Biochemist: The target is a DUF2267 domain-containing protein from Blastococcus, or possibly one domain of it: MAVSGTDAHPRQAWDAAVGRLLAEAAAAEARMSSLLRILAGVDGPAASAVLPREVPAMVGVVEDLLPVHIRDRRLLDDFRRWVHAVGRLCALRATVVHAVWELRPEDGGAVMHPAWSRADTGRHPMTPAELSRTTNAVARLLGPPSDDLLLRLDKAVPELGVFSHR

The starting design is a 68-residue minibinder: MKKIERELLESLEDFKDKIEADFAFLEQIIKHGGDDKEAIKFFLKSTIYDFERFIEELEEILKELEKE

What is the site like?

Structural biologist: It is mostly helical, with charged target residues such as R74, D77, R81, R88 and R140 alongside nonpolar L92, M126 and L141. All our structures and verdicts on binding come from prediction, not measurement. The starting binder, our first baseline, has two helices and cannot be placed reliably on the target.

Biochemist: Trial 1 makes D17W and E27Q in the binder's first helix and F42S in its second.

Structural biologist: That comes out behind in the prediction. Neither version docks convincingly, so contacts offer no explanation.

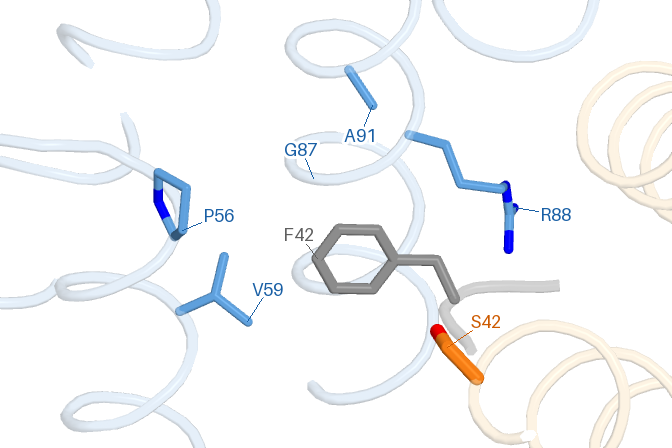
F42S near target V59, G87 and R88, with the old side chain gray, the new one orange and target residues blue. The close-ups each come from a single predicted structure, whose polar contacts are dashed; the text counts only contacts that most of the models share.

Biochemist: And trial 2, with E38M, K45H and S46T in the second helix?

Structural biologist: A predicted loss, with the placement still uncertain.

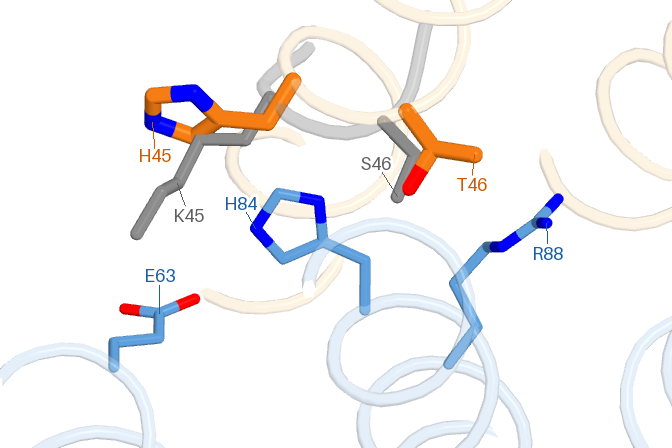
S46T and K45H near target E63, H84 and R88.

Biochemist: Trial 3 has Q28Y, K45Q and R53Y.

Structural biologist: It is predicted to destabilize the complex. Adding aromatic side chains to both helices yields no dependable pose.

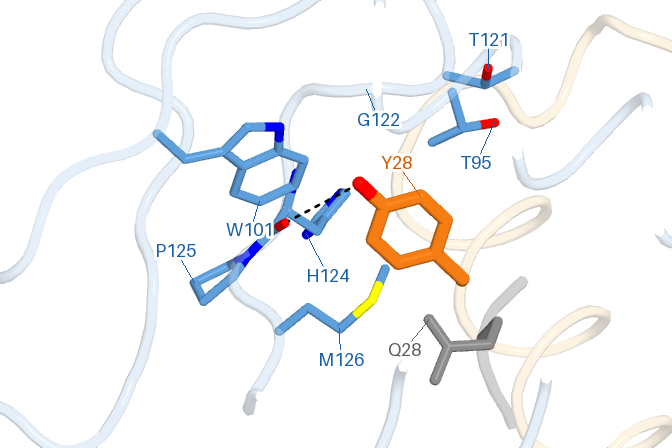
Q28Y near target T95, H124 and M126.

Biochemist: Trial 4 has K18H, Q28F and E57D.

Structural biologist: A large predicted gain, and the new baseline. The binder now has a defined position. Its F28 nestles against target L92, T95, M126, L131 and T134, a largely nonpolar patch that should suit a phenyl ring. Binder H18 hydrogen-bonds to target R81 and rests against L141, while D57 forms a salt bridge with target R74. No replacement can take sole credit.

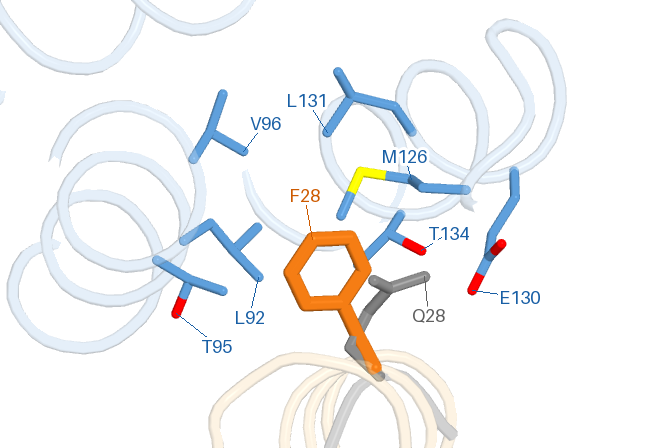
Q28F among target L92, T95, M126, L131 and T134.

Biochemist: What about D17N, F28K and D50E in trial 5?

Structural biologist: They come out far behind in the prediction. K28 only grazes target L92 and M126, probably because a charged chain is a poor substitute for the ring there. Neutral N17 loses the salt bridge to target R140, though E50 keeps the one to R81.

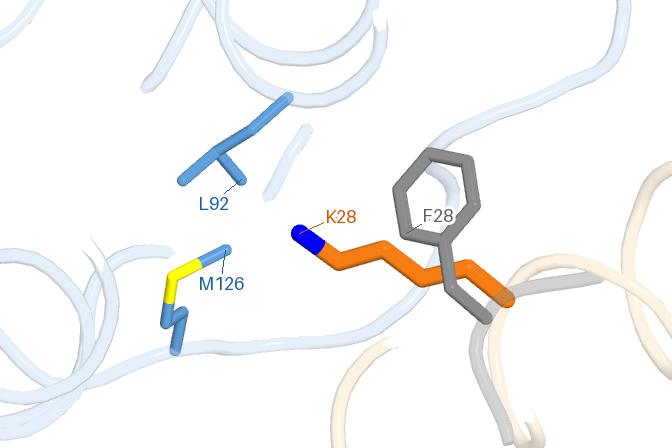
F28K near target L92 and M126, with the old binder laid onto the new pose.

Biochemist: Trial 6 changes the second helix with E38L, F42P and S46V.

Structural biologist: The prediction is essentially unchanged, so the baseline stays. Proline gives up F42's contacts with target P56, V59, H84 and G87, and valine cannot keep serine's hydrogen bond to target R88. Those interactions may be dispensable.

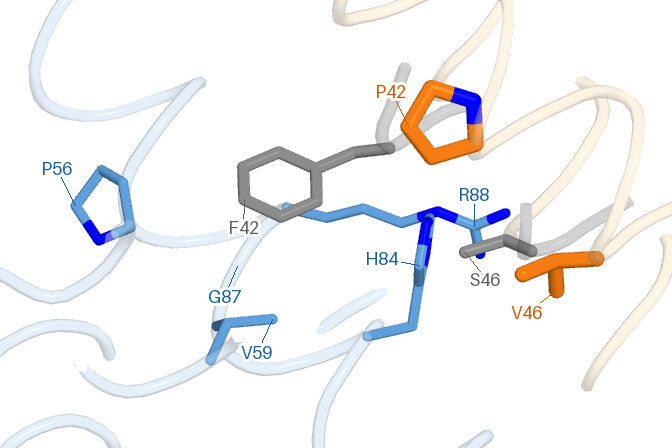
F42P and S46V near target P56, V59, H84, G87 and R88.

Biochemist: Trial 7 combines K2E, F42Y and T47F.

Structural biologist: This is predicted to destabilize the complex. Of the phenylalanine's partners, Y42 retains only target H84, and binder R53 loses touch with target R81. Positions 2 and 47 make no lasting contact before or after, so the cause is unclear.

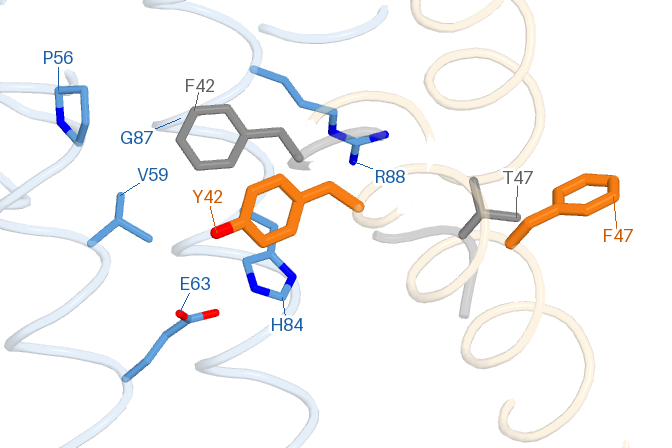
F42Y and T47F near target V59, H84 and R88.

Biochemist: And E20M, A21I and F42I in trial 8?

Structural biologist: Level with the baseline in the prediction, and not kept. M20 forfeits a salt bridge to target R140. Bulkier I21 merely brushes the surface where alanine sat against target A137, V138 and L141, while I42 settles against target G87 and R88.

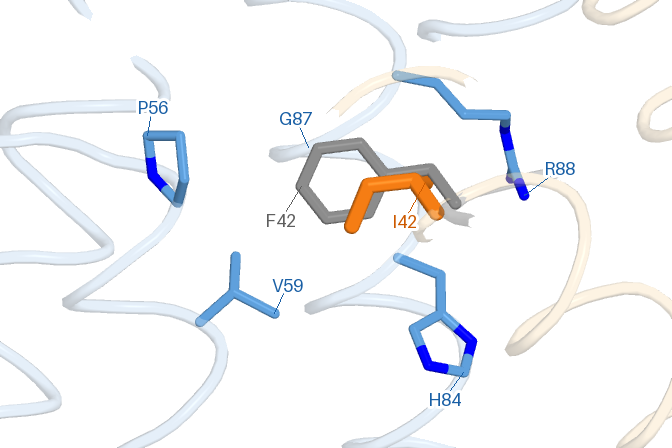
F42I near target H84, G87 and R88.

Biochemist: Trial 9 brings F42Y, K45R and S46G.

Structural biologist: No real predicted change, so the baseline stands. Y42 touches target V59 and G87, R45 lacks lysine's salt bridge to target E63, and G46 drops the hydrogen bond to R88. This stretch of the binder seems tolerant.

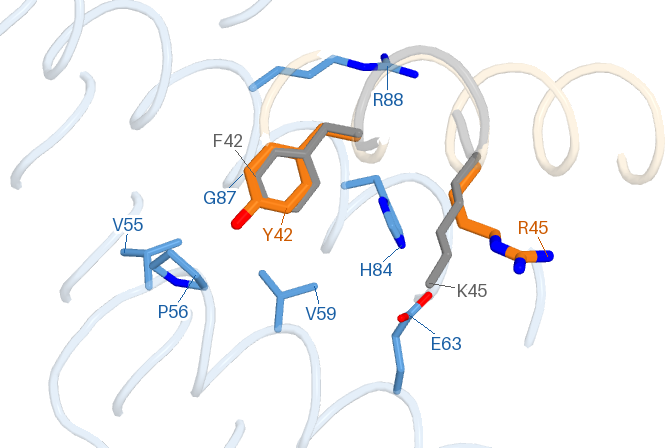
F42Y and K45R near target V59, E63, H84 and G87.

Biochemist: Trial 10 makes H18D, F28Y and S46E.

Structural biologist: It comes out behind in the prediction. D18 and E46 form salt bridges with target R81 and R88, and Y28 hydrogen-bonds to T95. But the binder shifts, and positions 18 and 21 lose target L141 while 28 loses L131. The polar gains may not repay the lost nonpolar contact.

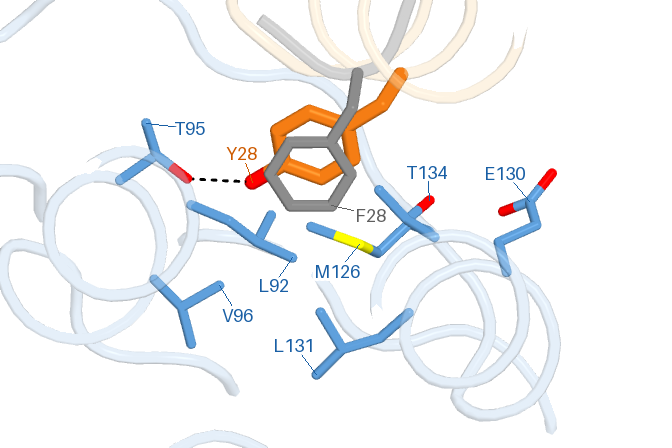
F28Y among target L92, T95, M126 and T134.

Biochemist: Trial 11 has H18N, A21L and F42L.

Structural biologist: The prediction shows a loss. N18 lacks histidine's hydrogen bond to target R81, and both it and L21 lose target L141, which could be the cost. L42 lies against target H84, G87 and R88.

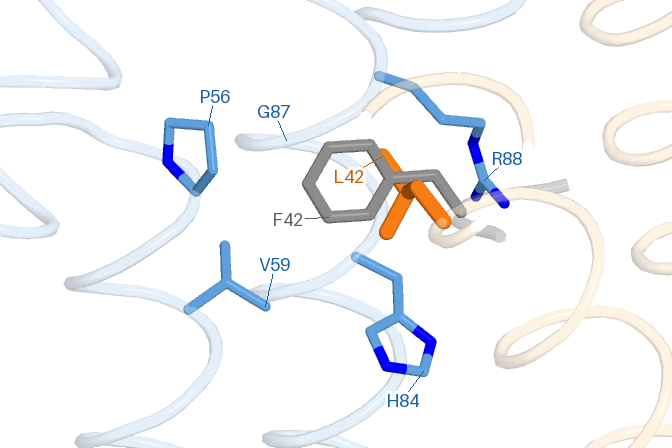
F42L near target H84, G87 and R88.

Biochemist: What do D17E, S46G and E52D do in trial 12?

Structural biologist: They are predicted to stabilize the complex, and become the baseline. Longer E17 lies along target R140 and L141, where aspartate made just a salt bridge. With the side chain at 46 gone, the backbone of binder F42 hydrogen-bonds to target R88. D52 only skims target R73. S46G also appeared in a neutral trial, so it may not be responsible.

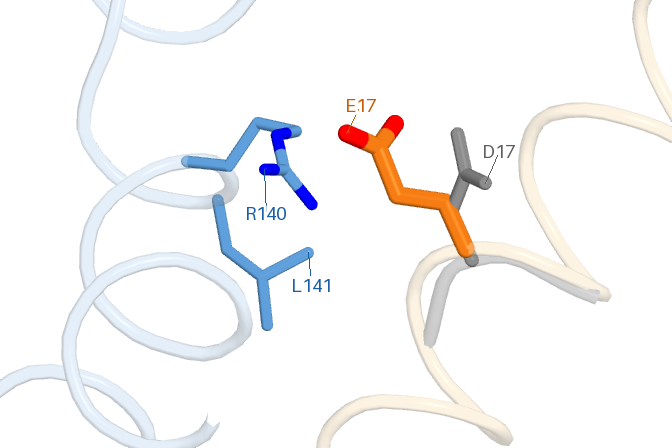
D17E beside target R140 and L141.

Biochemist: Trial 13 introduces D35S in the binder's loop, with Y49N and D57A.

Structural biologist: A large predicted loss. A57 cannot form the salt bridge to target R74. N49 trades tyrosine's contacts with target E63, R80 and H84 for a hydrogen bond to the D77 backbone, and S35 just reaches target T121. The lost charge pair is a plausible cause, though not isolated.

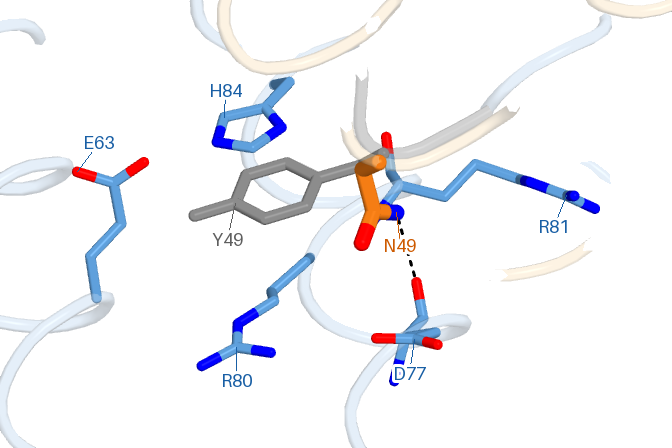
Y49N near target E63, D77, R80 and H84.

Biochemist: And trial 14, with A21R, E38S and R53S?

Structural biologist: That is predicted to destabilize the complex greatly. Binder R53 stretched across target R74, D77, D78 and R81, pairing with D78; short serine offers only hydrogen bonds to D77 and R81. R21 loses target A137 and brings positive charge near R140. Either could hurt, whereas position 38 had little contact to lose.

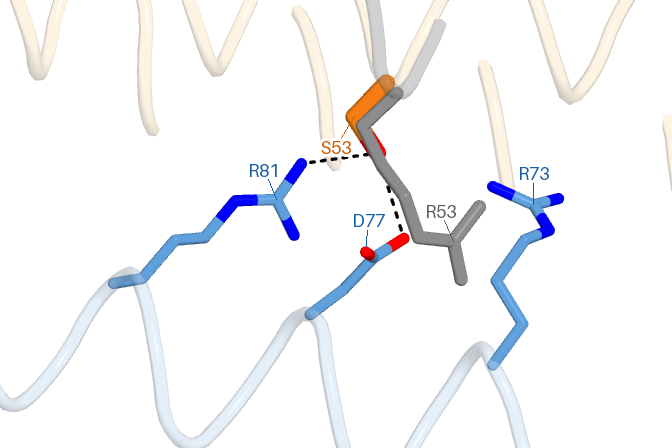
R53S near target D77 and R81, with the old binder laid onto the new pose.

Biochemist: Trial 15 makes F42L, K45G and Y49A.

Structural biologist: These come out ahead in the prediction and form the new baseline. L42 lies against target V59, G87 and R88. Positions 45 and 49 give up their bonds to target E63, but A49 sits against R80 and R81, and binder T47 and the F43 backbone gain hydrogen bonds to R88. Smaller side chains may let this helix seat more snugly.

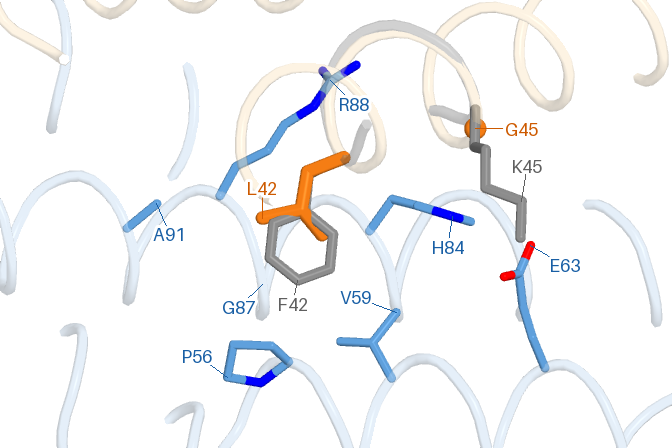
F42L and K45G near target V59, E63, H84, G87 and R88.

Biochemist: Trial 16 has F43R, G45N and G46K.

Structural biologist: The predicted loss is large, and the binder can no longer be placed reliably. F43's backbone bonded to target R88, and both glycines lay by H84. Added bulk and positive charge may crowd and repel this arginine-rich surface.

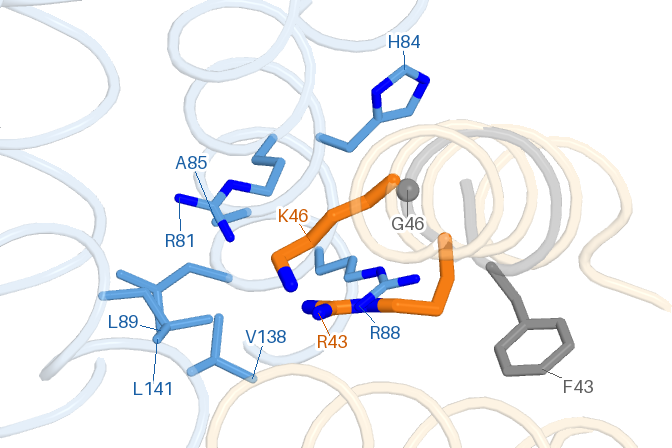
F43R and G46K near target R81, H84 and R88, with the variant laid onto the earlier design's pose.

Biochemist: Trial 17 has G34A in the loop, plus K41R and E60S.

Structural biologist: The prediction hardly moves, and the baseline stays. All are peripheral: A34 grazes target A119 and T121 instead of D120, while 41 and 60 lose faint contacts with target H84 and R74.

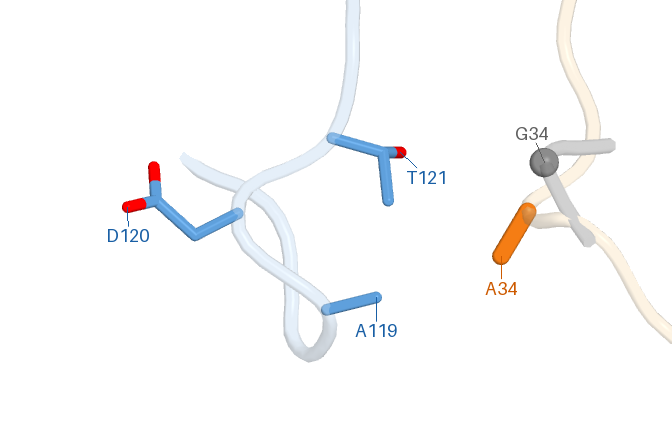
G34A near target A119, D120 and T121.

Biochemist: Which design is best overall?

Structural biologist: The one from trial 15, far ahead of the start in the prediction. It carries K18H, Q28F, E57D, D17E, S46G, E52D, F42L, K45G and Y49A: MKKIERELLESLEDFKEHIEADFAFLEFIIKHGGDDKEAIKLFLGGTIADFDRFIEDLEEILKELEKE

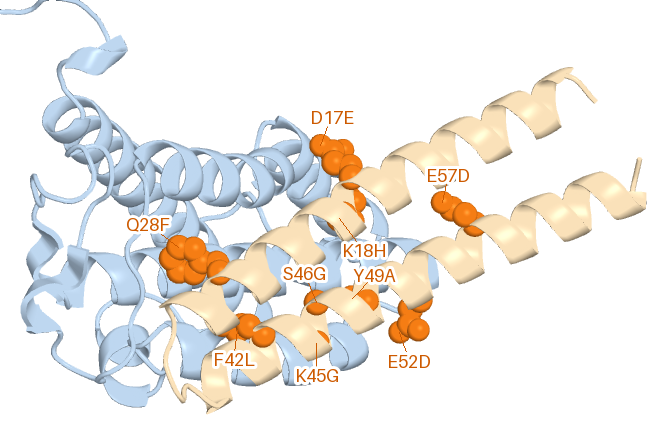
The final complex, with the target pale blue, the binder pale orange and side chains that differ from the start as orange spheres.

Biochemist: So what does this target want?

Structural biologist: On the binder's first helix, the predictions favor phenylalanines at 25 and 28 around target L92, histidine at 18 against R81 and L141, and alanine at 21. They favor acidic binder residues facing the target's arginines: 17 and 20 at R140, 22 at R88, and 57 at R74. On the second helix, they favor arginine at 53 reaching target D78 and small residues at 45, 46 and 49, while 42 is more forgiving.

Avoid lysine at 28, stripping the charges from 53 and 57, or adding bulky positive residues near target R88. Since replacements always came in groups, each preference remains an inference.